# Mutating a minibinder against a DUF2963 domain-containing protein

The target was a DUF2963 domain-containing protein from Ziziphus jujuba witches'-broom phytoplasma.

Target sequence: MKYTSFRTKSKKINYINEYNPYTGKLIKKTYYQSDGKTIENIIDYDLCSRKKIKETHFISDGKTINYIEEFFPSTGHKIKETYFRNDGKTIKYISEYDTFIENFFIENLFEILIKKTWFQDDGRKICYIEEFNPLKGNKIKLTQFQFDGKTISYITEYDPSNDN

Starting binder sequence: MEILFFDADGETDLTEADLTPEQRRQFDDVIAERQRRIDNGEGVLRTRAFLEIQGRPIMILIRAN

The predicted pose of the binder on its target:
Amino acid sequence: MKYTSFRTKSKKINYINEYNPYTGKLIKKTYYQSDGKTIENIIDYDLCSRKKIKETHFISDGKTINYIEEFFPSTGHKIKETYFRNDGKTIKYISEYDTFIENFFIENLFEILIKKTWFQDDGRKICYIEEFNPLKGNKIKLTQFQFDGKTISYITEYDPSNDN
Amino acid sequence: MEILFFDADGETDLTEADLTPEQRRQFDDVIAERQRRIDNGEGVLRTRAFLEIQGRPIMILIRAN
Repeated sequence: MKYTSFRTKSKKINYINEYNPYTGKLIKKTYYQSDGKTIENIIDYDLCSRKKIKETHFISDGKTINYIEEFFPSTGHKIKETYFRNDGKTIKYISEYDTFIENFFIENLFEILIKKTWFQDDGRKICYIEEFNPLKGNKIKLTQFQFDGKTISYITEYDPSNDN
Repeated sequence: MEILFFDADGETDLTEADLTPEQRRQFDDVIAERQRRIDNGEGVLRTRAFLEIQGRPIMILIRAN
């Protein structure tokens, strides 16, 4: 079951919603660029929680993937971004975020980058890993790997108090 | 700059002179990358490079004096 939304002035497609025919719940939303033909992004929803679980973002051609966001279904918080090289298939890097769950009166806010994994040109072997202070957001460690993507070449540690 | 060579038993008497030409190239690359990050304003404290020298697992500690 589908619903099509149109832009008021141009009458071009803005987005298309797709619903589970048995539950009536939203399962997918496709946003279009201003031409109403070229995809901008796609949002997938969790059937149980009704929250976003995945967002796929395309470059301007509407066909080549730029990056994918993944969300924790229970909280709706982002947990992962996967960025691709120009072919839309080979992973360039993965960013991981704190999956903090509401146990504080003041929830620790949102999408805190904690780790970034950079891949070699094959998108499979690790090149290096950066780790970040979850409270300040500054880099605290870099681990460089050899060409095998498994053996550590060197580790650089950073001043945990460094604000620049 | 301080450069110290460690094995499983502690600090060794190894120096840069004990590196093979390929190991020296690898070591120089680590030093150059460390310096590039320092020059870019990154707050580098220490760098630990891992090499097998004369069949021994060695950690080379690189830090400011």

All structures here were computer models, and every binding outcome was predicted from them rather than measured.

1. The first variant changed binder Leu45 to Lys and Thr47 to Ile, and the model said this weakened the interface. In the starting design, these second-strand residues had lain along a target strand: Leu45 against target Tyr158 and Asp159, and Thr47 against target Tyr154, with a hydrogen bond to Thr156. The variant could not be placed reliably, and the starting design remained the parent, the best design so far.

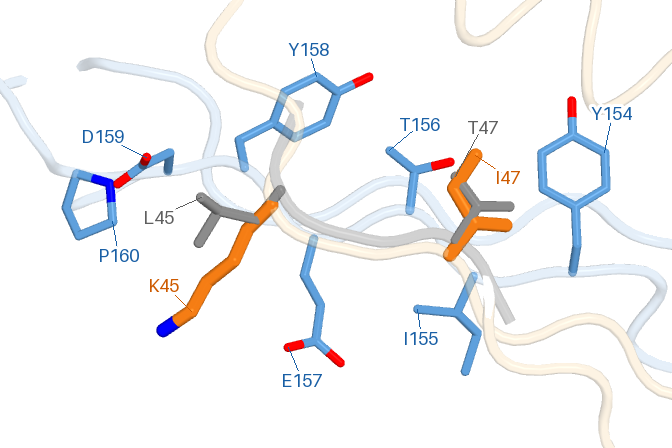
Leu45 to Lys and Thr47 to Ile beside target Tyr154 through Pro160, with old side chains gray, new ones orange and target residues blue. Each close-up shows one of several predicted models, with close polar atoms joined by dashes; some don't hold up in repeat predictions, and the text doesn't count them.

2. The variant with Glu2 to Lys and Arg48 to Tyr was predicted to gain affinity. Position 2 made no lasting target contact either way. Tyr48 traded arginine's salt bridge to target Glu157 for a hydrogen bond and packed against both Ile155 and Glu157, while binder Arg46 stopped packing on Glu157. The ring's coverage of the target strand was a plausible explanation, though the mutations were not separated. Both were carried forward.

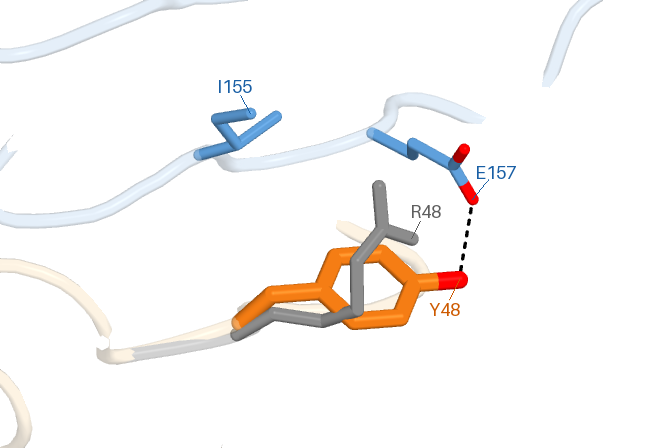
Arg48 to Tyr, with target Ile155 and Glu157.

3. Compared with the new parent, the variant with Arg37 to Trp and Phe50 to Leu ranked far lower for predicted binding. Arg37, on the binder's first helix, had sat near the like-charged target Lys139. Phe50, on the second strand, had rested against target Ile152, Tyr154 and Ile155. No dependable complex emerged to show which change mattered, and both were dropped.

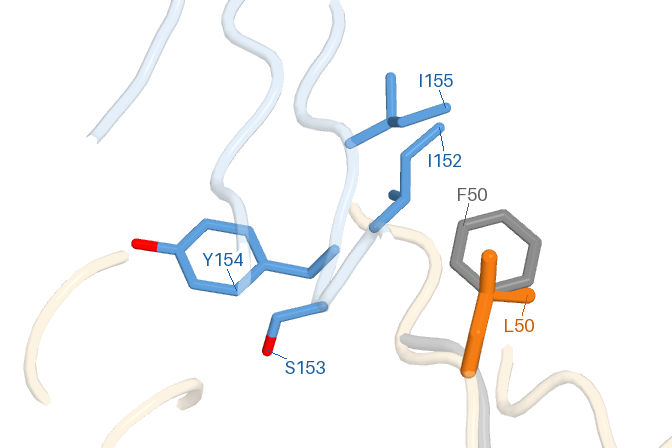
Phe50 to Leu, with target Ile152 through Ile155.

4. Tyr48 to Gln was modeled next, and it appeared to impair binding. Glutamine kept the backbone hydrogen bond to target Ile155 and a hydrogen bond to Glu157, but packed against neither. Binder Arg46 regained its packing on Glu157 without making up the difference. Hydrogen bonding alone seemed insufficient at position 48, so the ring probably mattered, and Tyr48 stayed.

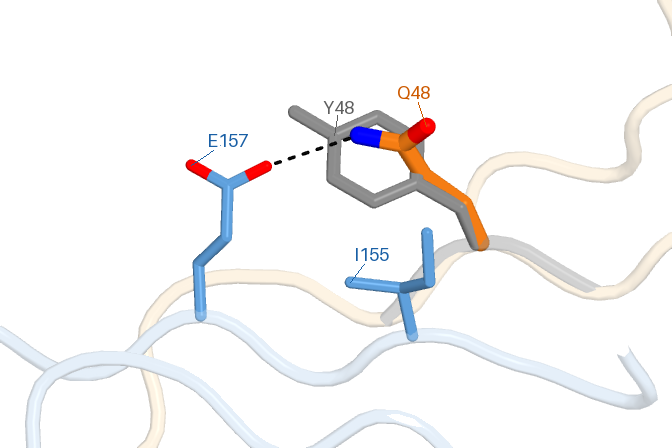
Tyr48 to Gln, with target Ile155 and Glu157.

5. With Phe50 to Ile, the binder's predicted grip loosened. Isoleucine preserved the backbone hydrogen bond to target Ser153 and still touched Ile152, but lost Tyr154 and Ile155. Although equally nonpolar in character, the shorter, branched side chain apparently could not span the patch that a flat phenyl ring had covered. The parent kept Phe50.

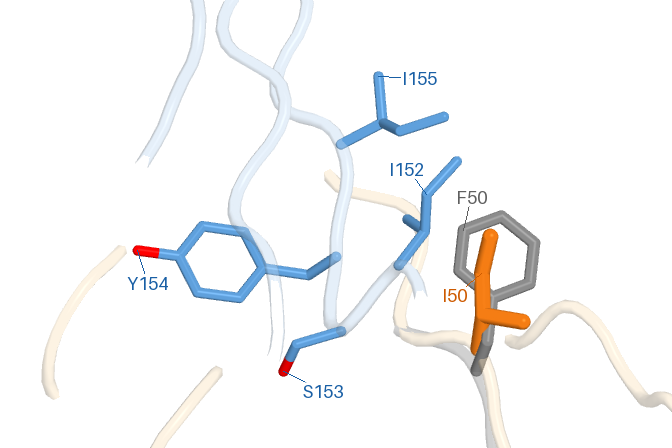
Phe50 to Ile, with target Ile152 through Ile155.

6. The model said that Val44 to Tyr with Phe50 to His greatly weakened the interface. Val44, in the binder loop before the second strand, had nestled against target Thr156 and Tyr158. Tyrosine may have crowded that spot, and histidine offered a smaller, more polar ring to the target's isoleucines. Without a trustworthy binding mode, neither explanation could be checked, and the pair was discarded.

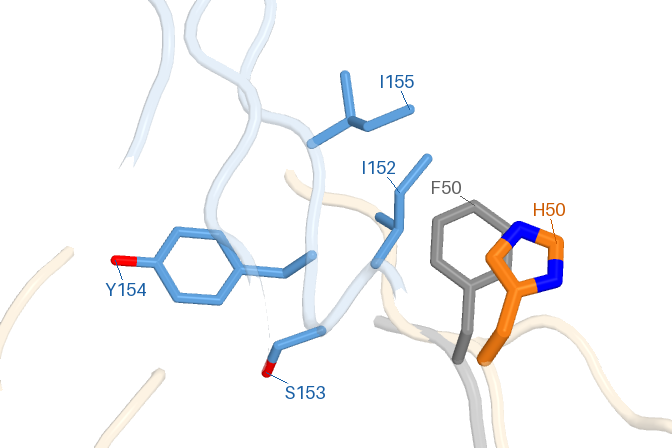
Phe50 to His, overlaid on the parent's pose, with target Ile152 through Ile155.

7. The Arg37 to Phe variant was predicted to keep roughly the parent's affinity. It removed the positive charge near target Lys139 and added packing on target Leu142 and Tyr158, but binder Glu42 lost its hydrogen bond to Tyr158. These effects may have cancelled, a reminder that new contacts need not bring a net gain. The parent was unchanged.

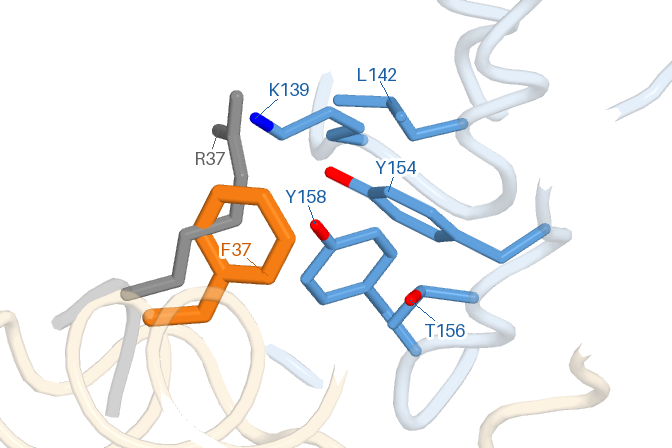
Arg37 to Phe, with target Lys139, Leu142 and Tyr158.

8. Against the parent, the Arg46 to Gln variant ranked lower for predicted binding. This second-strand position kept its backbone hydrogen bond to target Glu157, but the salt bridge to that residue became a neutral hydrogen bond. The acidic target side chain seemed to prefer a positive neighbor, and Arg46 was retained.

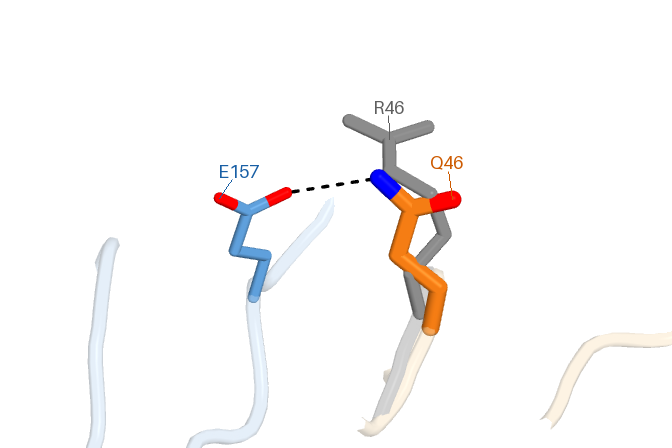
Arg46 to Gln, with target Glu157.

9. When Phe50 to Val was modeled, it appeared to impair binding severely, and no credible pose was found. Valine is shorter still than isoleucine and presumably covered even less of target Ile152, Tyr154 and Ile155. As a single mutation, it tied the loss directly to position 50. It was not kept.

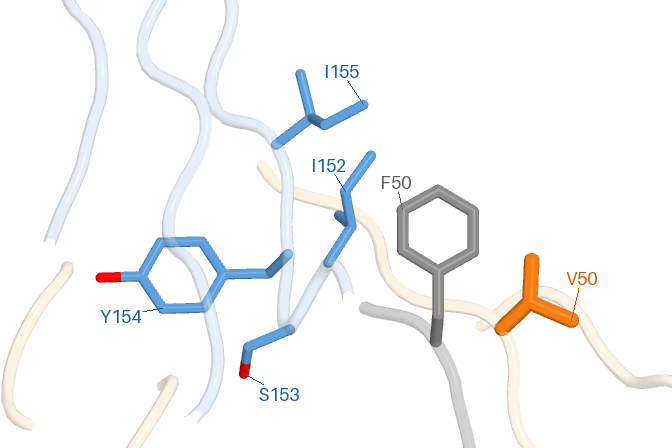
Phe50 to Val, with target Ile152 through Ile155.

10. With Val30 to Tyr and Phe50 to Trp, the predicted grip loosened sharply. Val30, on the binder's first helix, had leaned on target Tyr154, which Phe50 also touched. Both replacements added bulk around that residue and might have overfilled the space. The model could not settle on a complex, so the cause stayed uncertain, and neither was adopted.

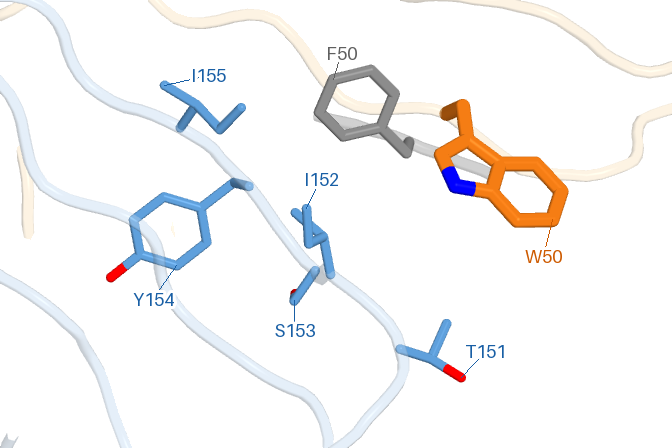
Phe50 to Trp, overlaid on the parent's pose, with target Thr151 through Ile155.

11. According to the model, Glu42 to Ile with Gly43 to Pro weakened the interface greatly, leaving no reliable pose. In this binder loop, Glu42 had formed a salt bridge with target Lys139 and both hydrogen-bonded to and packed on Tyr158. Gly43 had made a backbone hydrogen bond to target Asp159. Isoleucine cannot pair with a charge, while proline restricts the backbone and lacks an amide hydrogen. Either could have been responsible, and both were dropped.

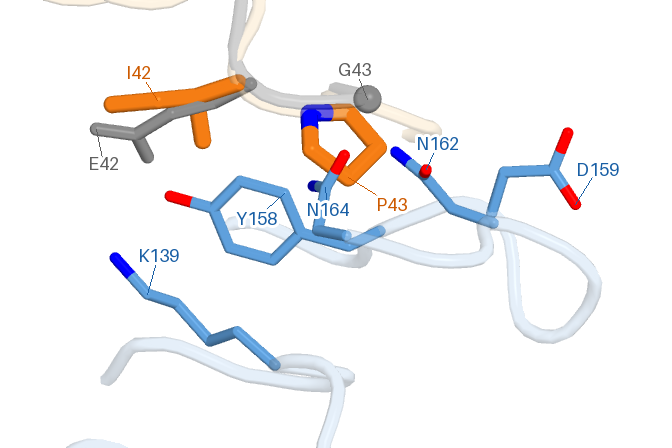
Glu42 to Ile and Gly43 to Pro, overlaid on the parent's pose, with target Lys139, Tyr158 and Asp159.

12. The Tyr48 to Val variant was predicted to lose a great deal of affinity, and its placement was uncertain. Valine generally suits strands, but it offers neither tyrosine's broad surface for target Ile155 nor a hydroxyl for Glu157. Glutamine had at least preserved the hydrogen bond, which may explain its smaller penalty. Tyr48 again stayed.

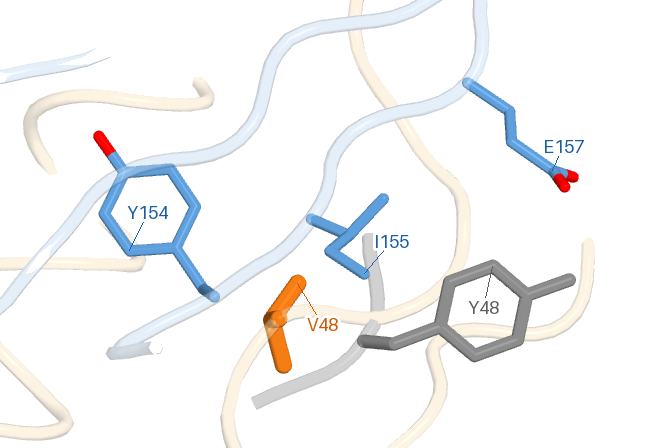
Tyr48 to Val, overlaid on the parent's pose, with target Tyr154, Ile155 and Glu157.

13. Set beside the parent, the Ala49 to His variant ranked higher for predicted binding. Alanine, on the second strand, had only grazed target Ser153 and Tyr154. Histidine reached the backbone of Ser153 and hydrogen-bonded to it, although binder Phe50 stopped packing on Tyr154. The new bond, from a position that had contributed little, likely outweighed that loss. This variant became the parent.

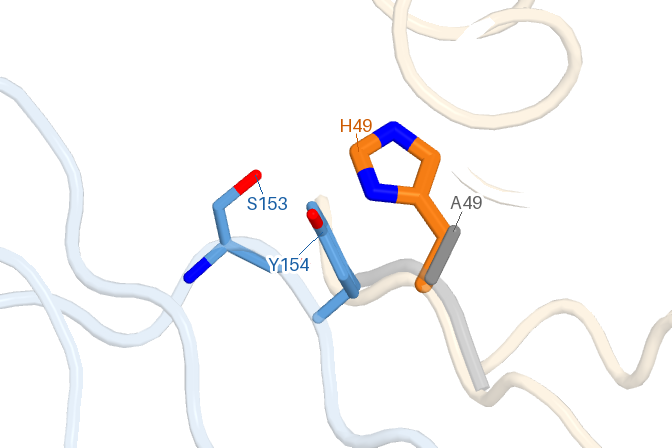
Ala49 to His, with target Ser153 and Tyr154.

14. Thr47 to Ser and Tyr48 to Leu were modeled together and appeared to impair binding badly. Serine kept the hydrogen bond to target Thr156 but, lacking threonine's methyl group, no longer packed on Tyr154. Leu48 retained only the backbone bond to target Ile155. Elsewhere, binder Leu45 lost contact with target Asp159, while binder Glu33 and Arg46 gained packing on Tyr154 and Glu157, respectively. Thinner contact along the strand probably dominated, and the pair was rejected.

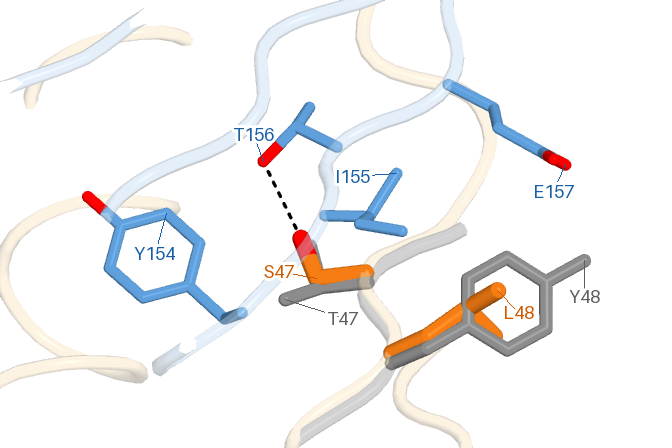
Thr47 to Ser and Tyr48 to Leu, with target Tyr154 through Glu157.

15. The predicted grip of the variant with Glu42 to Val and Arg46 to Asp loosened drastically. Valine removed the binder's charged partner for target Lys139, and aspartate put a negative charge where arginine had paired with target Glu157. Disrupting both charge pairs was a reasonable explanation, but no convincing complex was available to confirm it. The parent stood.

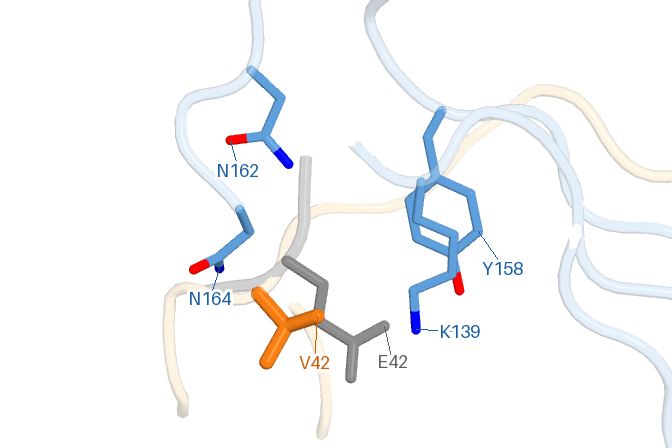
Glu42 to Val, overlaid on the parent's pose, with target Lys139 and Tyr158.

16. The model said that Val44 to Ala with Phe50 to Thr left the interface far weaker, with no clear binding mode. Both mutations shrank side chains that had lain against the target, Val44 on Thr156 and Tyr158, and Phe50 on Ile152 and Ile155. The earlier valine result suggested that shrinking position 50 could suffice, so the effect of Ala44 remained unknown. Neither was carried forward.

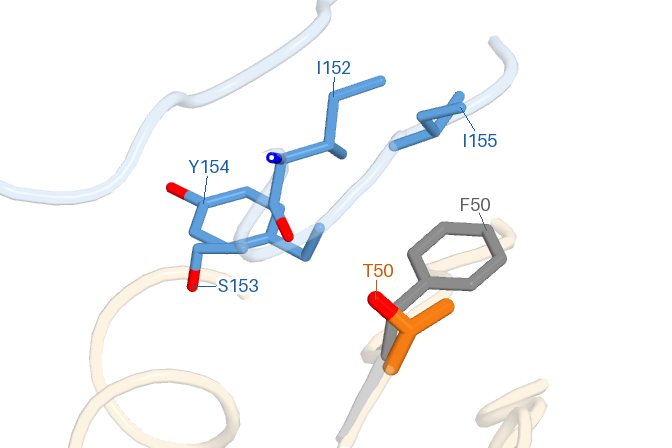
Phe50 to Thr, overlaid on the parent's pose, with target Ile152 through Ile155.

17. The variant with Glu42 to Asp and Tyr48 to Leu was expected to lose affinity. Aspartate kept the negative charge and still touched target Tyr158, but, one carbon shorter, it lost the salt bridge to Lys139 and the hydrogen bond to Tyr158. Leu48 again kept only its backbone bond to target Ile155, and binder Arg46 again packed on Glu157. Both positions gave up contacts, so the cost could not be divided between them. Both were dropped.

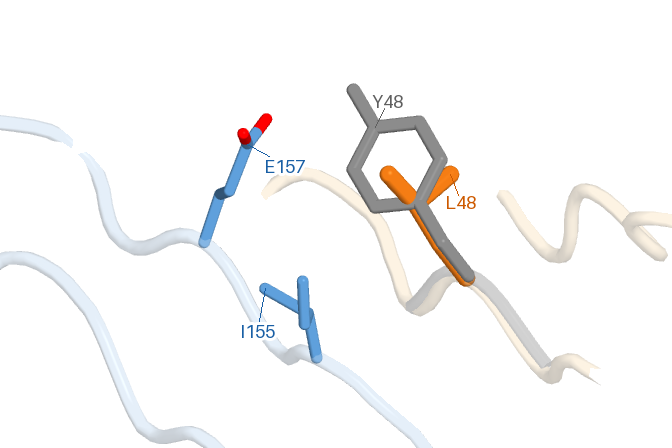
Tyr48 to Leu, with target Ile155 and Glu157.

18. The Arg46 to Lys variant ranked about level with the parent for predicted binding. Lysine kept the backbone hydrogen bond to target Glu157 but formed no salt bridge. Since neutral glutamine had fared worse, a positive charge near Glu157 may have mattered more than a direct ion pair. With no gain, the parent kept Arg46.

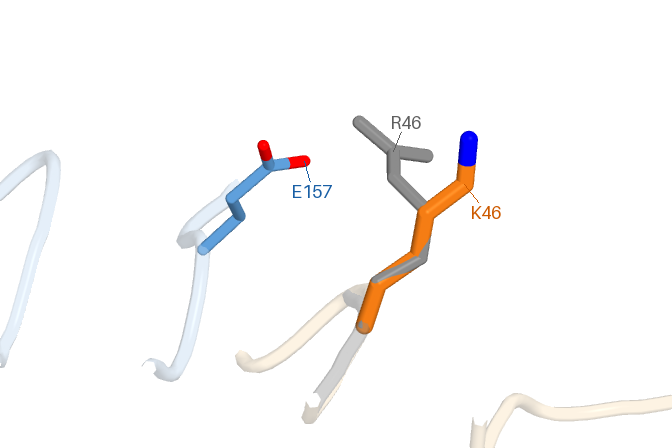
Arg46 to Lys, with target Glu157.

19. Glu33 to Ala and Arg37 to Ala, both on the binder's first helix, were modeled together and appeared to enhance binding. Ala33 packed on target Tyr154, which glutamate had only brushed. Ala37 removed the like charge near target Lys139 and lightly touched Tyr158, while binder Glu42 lost its hydrogen bond to Tyr158. Small side chains may have let the helix fit more snugly. Phe37 had removed the same charge without a gain, so charge relief could not simply take the credit. Both mutations were kept.

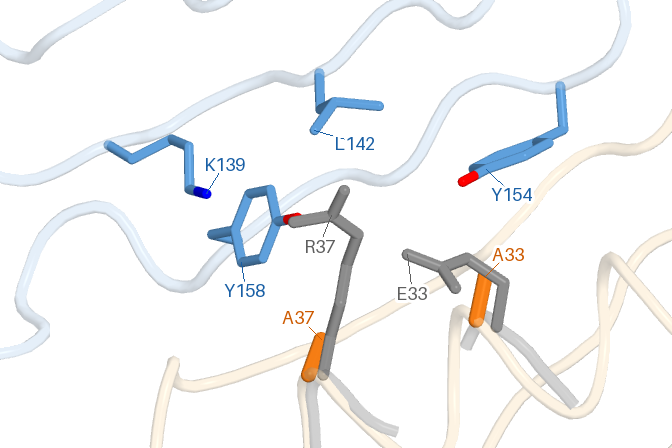
Glu33 to Ala and Arg37 to Ala, with target Lys139, Leu142, Tyr154 and Tyr158.

That variant was the best overall, with a confidently modeled interface and far better predicted binding than the starting design. It carried Glu2 to Lys, Glu33 to Ala, Arg37 to Ala, Arg48 to Tyr and Ala49 to His.

Final binder sequence: MKILFFDADGETDLTEADLTPEQRRQFDDVIAARQRAIDNGEGVLRTYHFLEIQGRPIMILIRAN

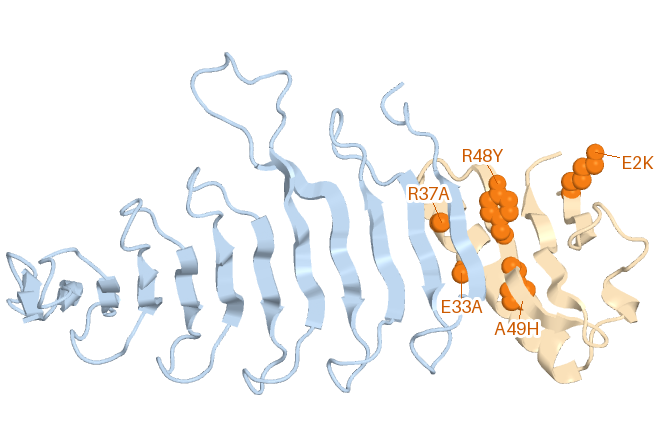
The final complex, with the target pale blue, the binder pale orange and side chains that differ from the start as orange spheres.

The predictions favored a binder whose second strand and preceding loop formed backbone hydrogen bonds along the target from Ser153 to Asp159. Single mutations gave the clearest side-chain preferences. Position 50 did best with phenylalanine over target Ile152 and Ile155, and position 48 with tyrosine, which both covered Ile155 and hydrogen-bonded to Glu157. Position 49 benefited from a histidine reaching the backbone of target Ser153, and position 46 preferred arginine or lysine beside target Glu157.

Support elsewhere came mainly from paired mutations and was less certain. It favored keeping binder Glu42, long enough to reach target Lys139, along with Gly43, Val44, Leu45 and Thr47. On the helix, it favored small nonpolar residues: Val30 and Ala33 against target Tyr154, and Ala37 near Tyr158. The predictions argued most clearly against replacing the rings at 48 and 50 with smaller side chains, especially valine, and against removing the positive charge at 46.